Substitutions in a minibinder against the YxiG family protein

Target, YxiG family protein from Bacillales (possibly one domain of it): MNKKDIELQRSLEFLANGWEVSKLDIDYLHETISLIVESIRQQQIVRTHITFKEVLSFYVYQEEVAYSETLDATYRLNDRGKDDNVFVSEIGFHRNGFGQVKIKCIDPEQTAINAITSKTNMYFQVNNKDHFFIECNAIEINDDVFEGLIQSSESLKITLD
Starting minibinder: MRFRRVPLEVEVEVLGETYIFRVAVPKPEGFKFSDVKRIRIRLIRNDDGVKLELELDFESKRR

Computed backbone of the complex, before any changes:
């Protein structure tokens, strides 16, 4: 338990539901993912700038089709026009809470197993269909910076050598 | 630069479900798999199932 972790969780919970995405940018060269979200509060636009920093890994699960239980049918979640609303469905932080990727080399000529495990600590969902799972060591929310978000993981050291 | 294709098993957890893929990826010779610095994965669900796109970034220890 970390007071900063709880503060971050609460800051992100405030941004769930009702915030529109005005920008999502993935900067591979600078190891960042940037998200600008907007909401109308008391008749003015409030903007929140979120930058995931020191991104070690991320994965995205995107649905190009959806299943409707009512229609018992699958339909395409087609391209939206640039004027379509894009909204945050969920966003959160849990130090070891959102999922993981395990990549294992299965080369039959290797006598030692080389593997990588990434446990993602950040998650956000856009339009109830695009899921972003991120492992990052820092996040900036407007002027607030939260660092040291990645546990020093024994699993990473033990797995790789 | 020379590349060697290496067989990988990629296990991705999404919303309580686990997807397992077996793929062969190009790896630069002279790098260990433990030198991977960054992992980017895109899973795409369409009519044919779930498709994996995988990118591995290796540490720049040699030029």
């Amino acid at each position: 338990m970390n007071k900063k972790d709880i503060e971050l969780q609460r800051s992100l919970e405030f941004l769930a539901n009702g915030w529109e995405v005005s920008k999502l940018d993935i900067d591979y060269l600078h190891e960042t993912i940037s998200l600008i979200v907007e909401s109308i509060r008391q008749q003015q636009i409030v903007r929140t700038h979120i930058t995931f920093k020191e991104v070690l890994s991320f994965y995205v699960y995107q649905e190009e089709v959806a299943y409707s239980e009512t229609l018992d049918a699958t339909y395409r979640l087609n391209d939206r026009g640039k004027d379509d609303n894009v909204f945050v469905s969920e966003i959160g932080f849990h130090r070891n809470g959102f999922g993981q990727v395990k990549i294992k080399c299965i080369d039959p000529e290797q006598t030692a197993i080389n593997a990588i495990t990434s446990k993602t600590n950040m998650y956000f969902q856009v339009n109830n269909k695009d899921h972003f799972f991120i492992e990052c060591n820092a996040i900036e929310i407007n002027d607030d910076v939260f660092e040291g978000l990645i546990q020093s993981s024994e699993s990473l050291k033990i797995t790789l050598d | 630069m020379r590349f060697r294709r290496v067989p990988l098993e990629v296990e991705v957890e999404v919303l309580g479900e686990t997807y397992i893929f077996r793929v062969a990826v190009p790896k630069p010779e002279g790098f260990k798999f433990s030198d991977v610095k960054r992992i980017r994965i895109r899973l795409i669900r369409n009519d044919d199932g779930v498709k994996l796109e995988l990118e591995l970034d290796f540490e720049s220890k040699r030029r």

The structures and binding outcomes below are all computed, not measured, and any of them could be mistaken.

1. The starting design served as the first reference, and round 1 made three substitutions in it: L43Q, R45N and D57G. Binder Leu43 and Arg45, both on strand 3, lay against target Tyr61, and their backbones paired with the target strand at Val60, Gln62 and Glu64. Binder Asp57, on strand 4, had no steady contact. Together the changes were predicted to diminish binding, and the reference stayed. Gln43 and Asn45 kept the old contacts, and Asn45 added a hydrogen bond to Tyr61, but binder Glu13 lost its backbone hydrogen bond to Tyr59 and its contact with Gly99. Losing Arg45's positive charge near the target's acidic Glu63 and Glu64 may have contributed.

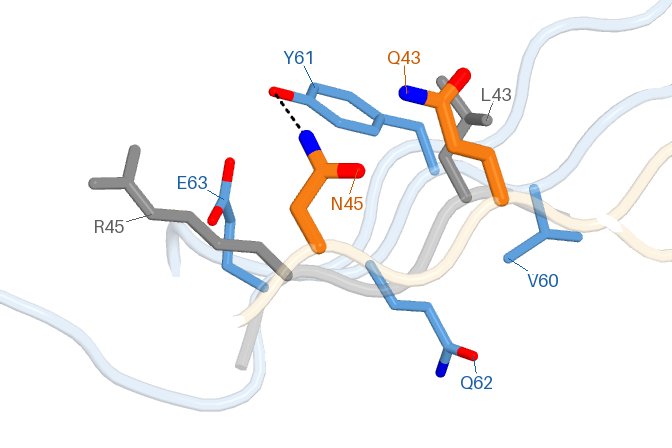
Close-up of L43Q and R45N with target Val60, Tyr61, Gln62 and Glu63; the old side chains are gray, the new ones orange and the target's residues blue. Only one of the repeated predictions is pictured each time, with dashes for its possible hydrogen bonds; the discussion ignores those that don't recur across predictions.

2. Round 2 combined L8F, E9Q and L43W. On strand 1 of the binder, Leu8 rested against target Ile103 and Cys105, while the backbone of Glu9 paired with Lys104. Leu43 sat on Tyr61 as before. Computed binding went down sharply, and the substitutions were dropped. The model did not settle on a reliable arrangement of the complex, so there are no new contacts to read. One possible factor is the loss of Glu9's negative charge beside target Lys104.

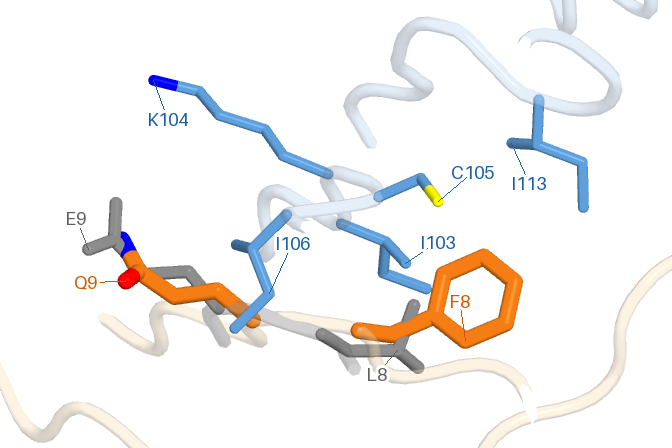
Close-up of L8F and E9Q with target Ile103, Lys104, Cys105, Ile106 and Ile113.

3. Round 3 tested F33L alone. Binder Phe33, in a loop, touched target Ile103, Asn114 and Ile116. The substitution was predicted to boost binding, and Leu33 was carried into the reference. It kept all three contacts and added Lys104 and Ala115. A smaller, nonaromatic side chain probably suits this largely apolar patch better.

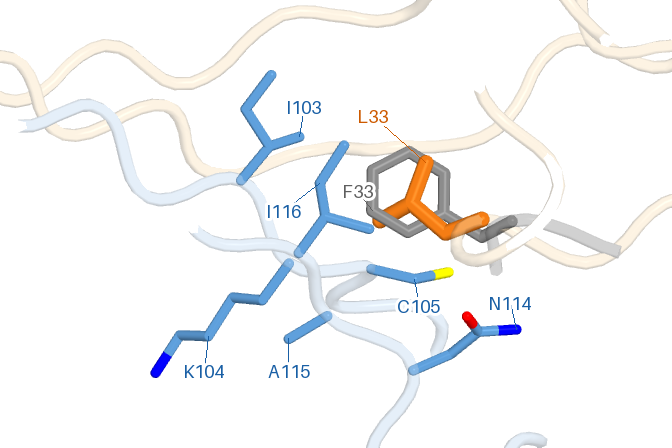
Close-up of F33L with target Ile103, Lys104, Cys105, Asn114, Ala115 and Ile116.

4. Round 4 brought together E11Q, L33M, I41F and L43M. The backbone of binder Glu11 paired with target Lys102, and Leu33 filled the patch just described. Ile41, on strand 3, paired with Phe58 and Val60 while its side chain lay on Tyr59 and Val101; Leu43 covered Tyr61. A large drop in computed binding followed, and the reference was unchanged. Again no dependable pose emerged. Phe41 may have been too bulky for the space beside Tyr59 and Val101, though the other substitutions cannot be excluded.

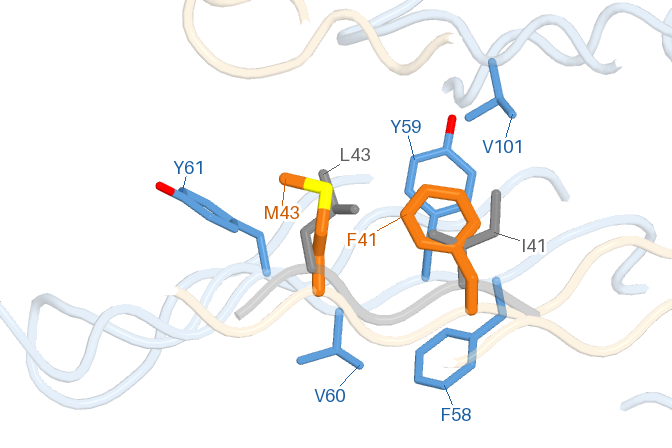
Close-up of I41F and L43M with target Phe58, Tyr59, Val60, Tyr61 and Val101.

5. The substitutions in round 5 were L15F, R40F and D47R. Binder Leu15, in a loop, touched target His131. Arg40, on strand 3, hydrogen-bonded to Tyr28 and lay against Tyr28 and Phe58, while Asp47 only came near Val65. The set was predicted to diminish binding and was not kept. Phe15 reached Tyr123, His131 and Phe133, but Phe40 held only Phe58, and Glu13 lost Gly99. Arg47 stayed loosely near Val65, and binder Arg38 gained Leu56. These mixed contacts do not show which change did the harm.

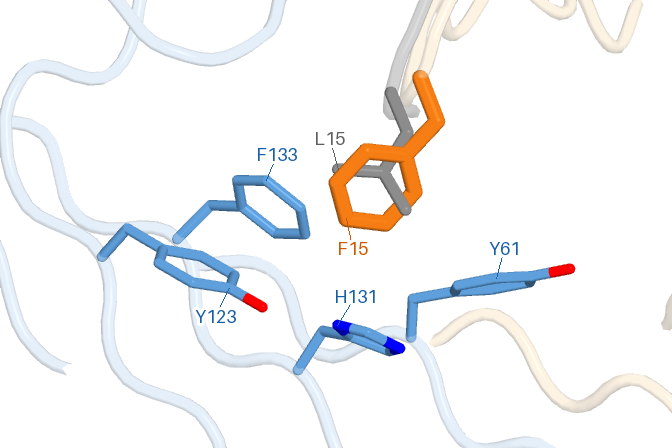
Close-up of L15F with target Tyr61, Tyr123, His131 and Phe133.

6. Round 6 was K37I alone. In the reference, binder Lys37 on strand 3 made only slight contact with target Leu56. Computed binding held level, and Lys37 was retained. Ile37 made the same slight contact, so the side chain probably had little influence here.

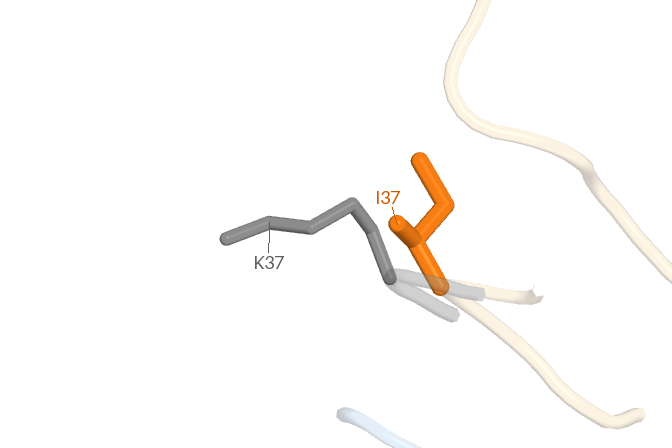
Close-up of K37I, with no target residue close enough to be drawn.

7. Round 7 introduced I39N, R42M, L43M and L54F. Binder Ile39 sat in the middle of strand 3, its backbone paired with target Leu56 and Phe58 and its side chain against Ser57, Ile103 and Ile116. Arg42 hydrogen-bonded to Gln62, Leu43 covered Tyr61, and Leu54 on strand 4 lay close to Ile103. The combination was predicted to diminish binding by a wide margin, and it was discarded. Asn39 kept Phe58 and Ile103 but lost Leu56, Ser57 and Ile116. Met42 moved to Val60, Met43 held its contacts, and Phe54 met Ile103 more firmly. The likeliest problem is a polar Asn39 among apolar neighbors.

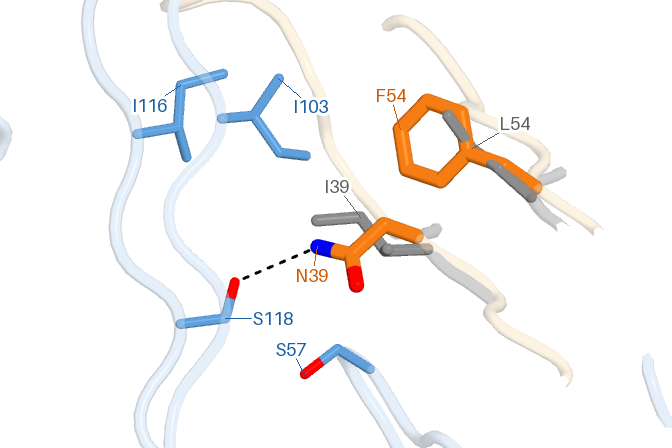
Close-up of I39N and L54F with target Ser57, Ile103, Ile116 and Ser118.

8. Round 8 consisted of L8P, E13Q and I41M. Binder Leu8 lay on target Ile103 and Cys105. Glu13, further along strand 1, paired with Gln100, made a backbone hydrogen bond to Tyr59 and touched Gly99; Ile41 sat on Tyr59 and Val101. Computed binding went down heavily, leaving the reference as it was. No trustworthy pose was obtained. Proline tends to disturb strands, which may explain part of the loss.

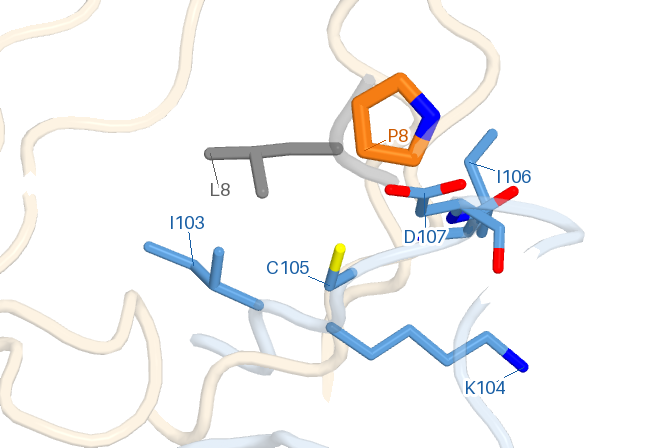
Close-up of L8P, the variant laid onto the earlier design's pose, with target Ile103, Lys104, Cys105, Ile106 and Asp107.

9. Round 9 made P7R, R40Q and R42H. Binder Pro7, near the start of strand 1, paired with target Ile106 and touched Ile106 and Asp107. Arg40 bonded to Tyr28 and lay on Phe58, and Arg42 hydrogen-bonded to Gln62. This trio was predicted to boost binding, and all three substitutions joined the reference. Arg7 kept the earlier contacts and added a backbone hydrogen bond to Asp107. Gln40 preserved those of Arg40, and His42 kept its bond to Gln62 while also touching Val60. Ile39 lost Ile116. A positive charge near acidic Asp107 is a plausible benefit, but the round does not isolate it.

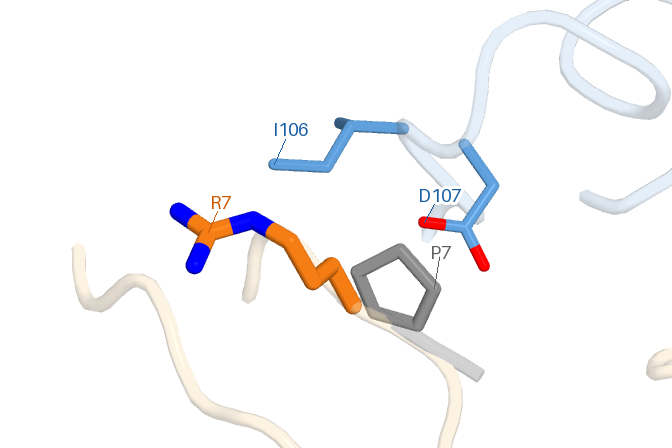
Close-up of P7R with target Ile106 and Asp107.

10. In round 10 the only substitution was I44V. Binder Ile44, on strand 3, brushed target Gln62. The prediction showed essentially no change, so Ile44 remained. Val44 contacted Glu64 instead, Lys37 gained Glu31, and Ile39 regained Ile116. The two side chains are similar in character, which fits the flat result.

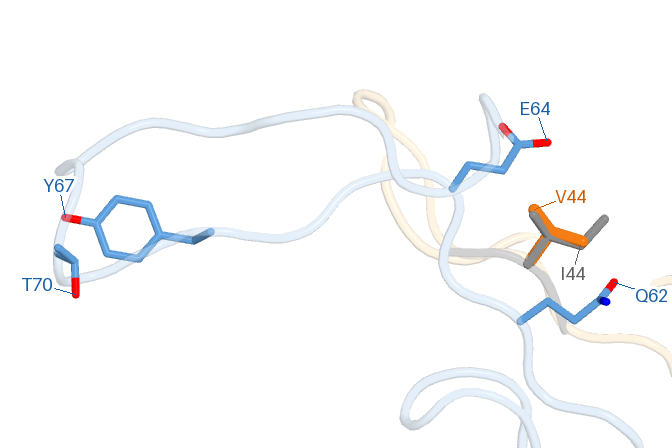
Close-up of I44V with target Gln62, Glu64, Tyr67 and Thr70.

11. Round 11 joined L8Y, L33I, H42F and L43N. Binder Leu8 and Leu33 both touched target Ile103 and Cys105, with Leu33 also reaching Lys104, Asn114 and Ile116. His42 contacted Val60 and Gln62, and Leu43 covered Tyr61 while its backbone paired with Val60 and Gln62. Computed binding fell a long way, and none of the four was kept. Tyr8 gained Lys104, but Ile33 lost Lys104 and Cys105, Phe42 shifted to Phe58, and Asn43 lost both its pairing and Tyr61. New salt bridges from Arg4 and Arg7 to Asp107 did not compensate. Replacing apolar Leu43 with a short polar side chain was probably costly.

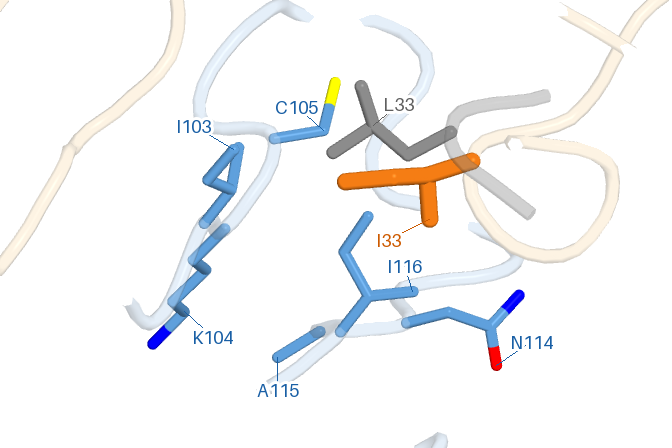
Close-up of L33I with target Ile103, Lys104, Cys105, Asn114, Ala115 and Ile116.

12. Round 12 applied V6I, R38L, H42M and I44V. Binder Val6 was loosely near target Cys105 and Asp107. Arg38, on strand 3, touched Tyr28 and formed a salt bridge with Glu31. His42 contacted Val60 and Gln62, and Ile44 grazed Gln62. Together they were predicted to boost binding, and the reference took on all four. Leu38 gave up the salt bridge but settled against Val55 and Leu56. Met42 kept Val60, while Ile6 and Val44 still made only light contacts. Glu13 gained Gln100, and Ile39 gained Ile116. Apolar contact by Leu38 may have outweighed the lost charge pair, although its share was not tested separately.

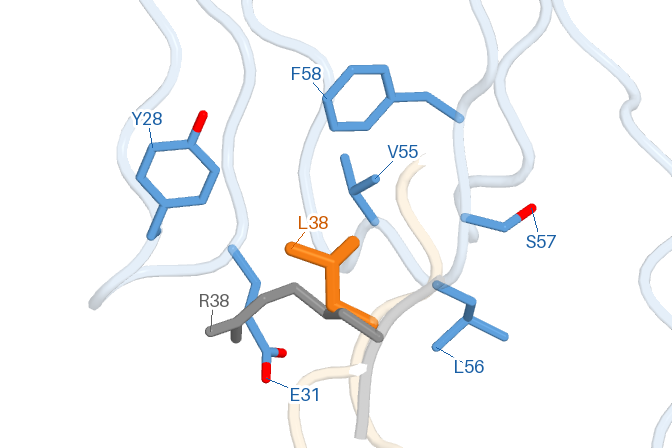
Close-up of R38L with target Tyr28, Glu31, Val55, Leu56, Ser57 and Phe58.

13. Round 13 carried R5E, E11K, V12A and K32H. Binder Arg5 was near target Asp107, and Lys32 near Asn114. Glu11 paired with Lys102 and touched its side chain, while Val12 lay on Tyr59 and Val101. The set was predicted to diminish binding severely and was rejected. The binder shifted on the target: Lys11 lost its pairing, Ala12 made only loose contacts, and Glu5 and His32 had none that lasted. Glu13 lost its bond to Tyr59, Arg22 lost Ile106, and Met42 lost Val60. Placing Lys11 opposite Lys102 probably introduced repulsion.

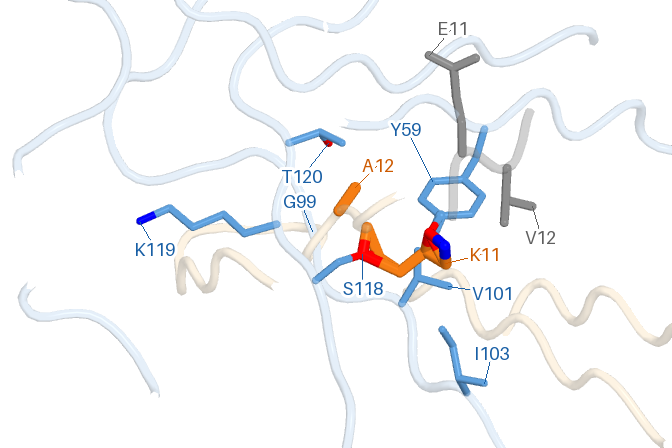
Close-up of E11K and V12A, the old binder laid onto the new pose, with target Tyr59, Gly99, Val101, Ile103, Ser118, Lys119 and Thr120.

14. Round 14 tried I6Y, E11P, V14I and L33F. Binder Ile6 lay loosely by target Cys105 and Asp107, and Glu11 paired with Lys102. Val14, at the end of strand 1, touched Tyr59, Tyr61 and Phe133, while Leu33 occupied the patch around Ile103 and Ile116. Computed binding went down by a large amount, so the reference stood. The complex had no reliable predicted arrangement. Proline is a poor fit for a paired strand, making E11P a reasonable suspect.

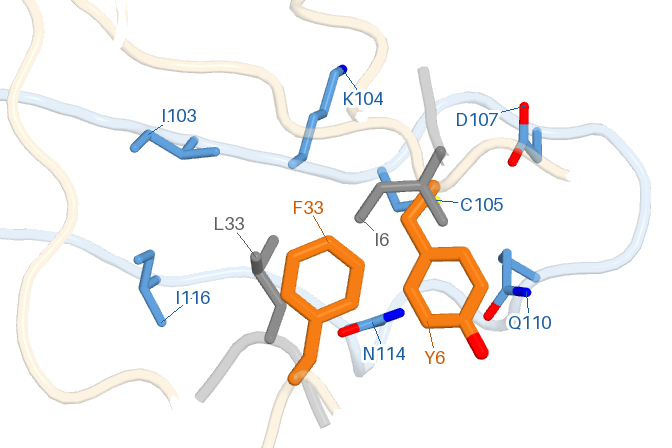
Close-up of I6Y and L33F, the variant laid onto the earlier design's pose, with target Ile103, Lys104, Cys105, Asp107, Gln110, Asn114 and Ile116.

15. The round 15 substitutions were L8Y, E11Q and Q40S. Binder Leu8 touched target Ile103 and Cys105, Glu11 paired with and touched Lys102, and Gln40 bonded to Tyr28 while lying on Phe58. Predicted binding was about equal to the reference, which was left alone. Tyr8 added Lys104. Gln11 kept the pairing but not the side-chain contact, and Ser40 lost Tyr28 but kept Phe58. Elsewhere, binder Asp47 formed a salt bridge with target Arg76, while Glu13 lost Gln100. Gains and losses may simply have balanced.

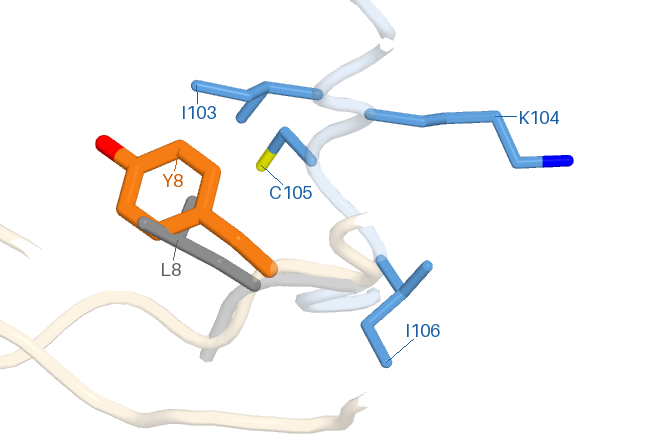
Close-up of L8Y with target Ile103, Lys104, Cys105 and Ile106.

16. Round 16 put in R7N, L33Y, I41A and R45M. Binder Arg7 paired with target Ile106 and made a backbone hydrogen bond to Asp107. Leu33 and Ile41 filled their apolar sites, and Arg45 lay against Tyr61 and Glu63 while pairing with Gln62 and Glu64. The four were predicted to diminish binding greatly, and they went no further. No pose could be relied on. Removing two positive charges near acidic target residues may have hurt, but the shared result cannot be divided.

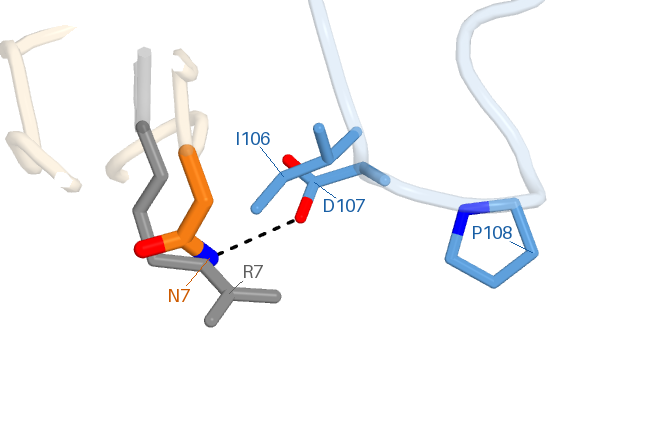
Close-up of R7N with target Ile106, Asp107 and Pro108.

17. Round 17 tested R7Y, V10P, V12L and R45Y. Binder Arg7 and Arg45 had the contacts just described. Val10 lay on target Ile103, and Val12 on Tyr59 and Val101, both from strand 1. Computed binding dropped steeply, and the reference did not change. The interface was not confidently modelled. Proline at position 10 may have disturbed the strand.

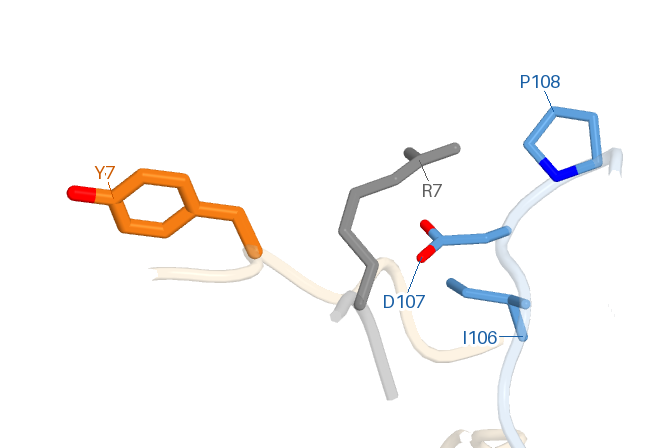
Close-up of R7Y, the variant laid onto the earlier design's pose, with target Ile106, Asp107 and Pro108.

18. Round 18 was D47P alone. Binder Asp47, in the loop after strand 3, had no steady target contact. The substitution left computed binding where it was, and Asp47 stayed. Pro47 came loosely near Val65, and Glu13 lost Gln100. A site with so little contact probably has little to lose.

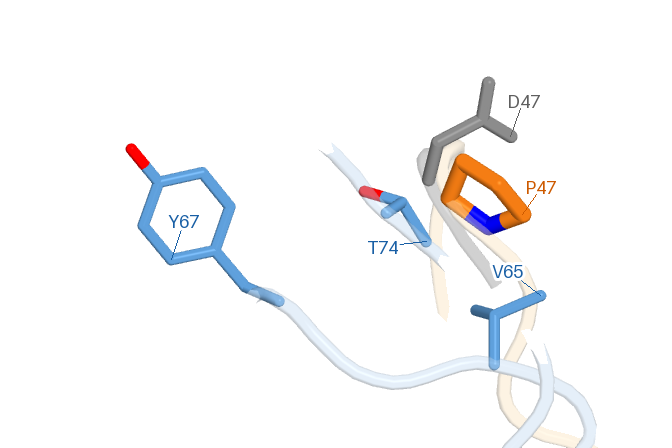
Close-up of D47P with target Val65, Tyr67 and Thr74.

19. Round 19 grouped L8I, K37N, L54I and K61I. Binder Leu8 touched target Ile103 and Cys105. Lys37 was loosely near Glu31, Val55 and Leu56, Leu54 was close to Ile103, and Lys61 had no steady contact. Predicted binding was again nearly level, and the reference was kept. Ile8 exchanged Cys105 for Lys104, Asn37 hydrogen-bonded to Glu31, Ile54 stayed near Ile103, and Ile61 reached Leu29. Glu13 lost Gln100. The swaps at 8 and 54 preserved apolar character, consistent with a small net effect.

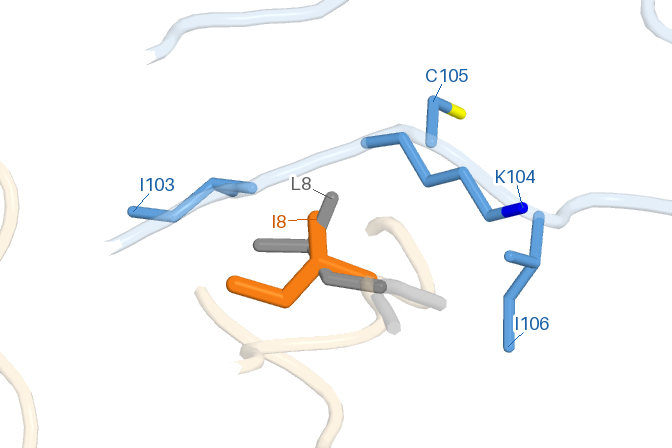
Close-up of L8I with target Ile103, Lys104, Cys105 and Ile106.

The best design overall was the reference set in round 12, with predicted binding far better than the starting design's. It carries V6I, P7R, F33L, R38L, R40Q, R42M and I44V.

Final minibinder: MRFRRIRLEVEVEVLGETYIFRVAVPKPEGFKLSDVKLIQIMLVRNDDGVKLELELDFESKRR

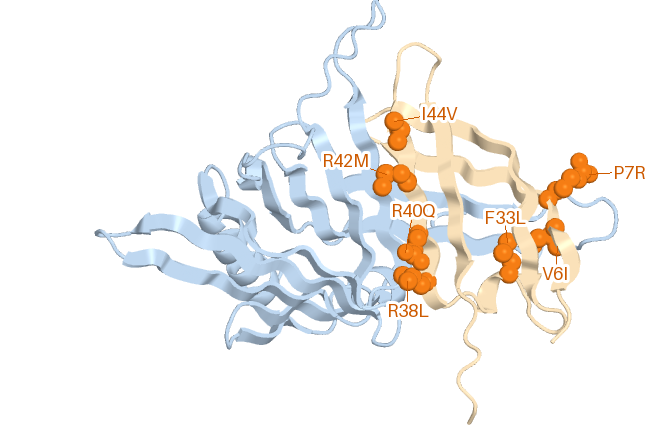
The whole final complex, with the target pale blue, the binder pale orange and the side chains that differ from the start shown as orange spheres.

What this target wants from a binder, as far as the predictions go, is two strands that pair with its own: binder residues 7 to 14 along target Gly99 to Asp107, and residues 38 to 45 along Leu56 to Glu64. The predictions favor apolar side chains facing the target's apolar surface: Val10 and Val12, Ile39 and Ile41, and Leu43 over Tyr61. Leucine is the clearest choice at position 33, where it beat phenylalanine in a direct test. Position 8 appears more tolerant, since tyrosine and isoleucine each appeared in sets that left binding level.

Charge seems to matter at the edges. Arginine at 7, near Asp107, and at 45, near Glu63 and Glu64, fits the acidic surroundings. Glu9 suits Lys104. At 11, glutamate or glutamine looks acceptable beside Lys102, whereas lysine is a doubtful choice. Leucine at 38 and methionine at 42 came in with a favorable set, so their separate value is unknown.

The predictions advise against proline within strand 1, polar side chains at 39 or 43, and changes to Ile41, where phenylalanine, methionine and alanine all appeared in strongly unfavorable sets. Most of these warnings come from grouped substitutions and remain tentative. Positions 37, 44 and 47 look freer: single changes there made little predicted difference.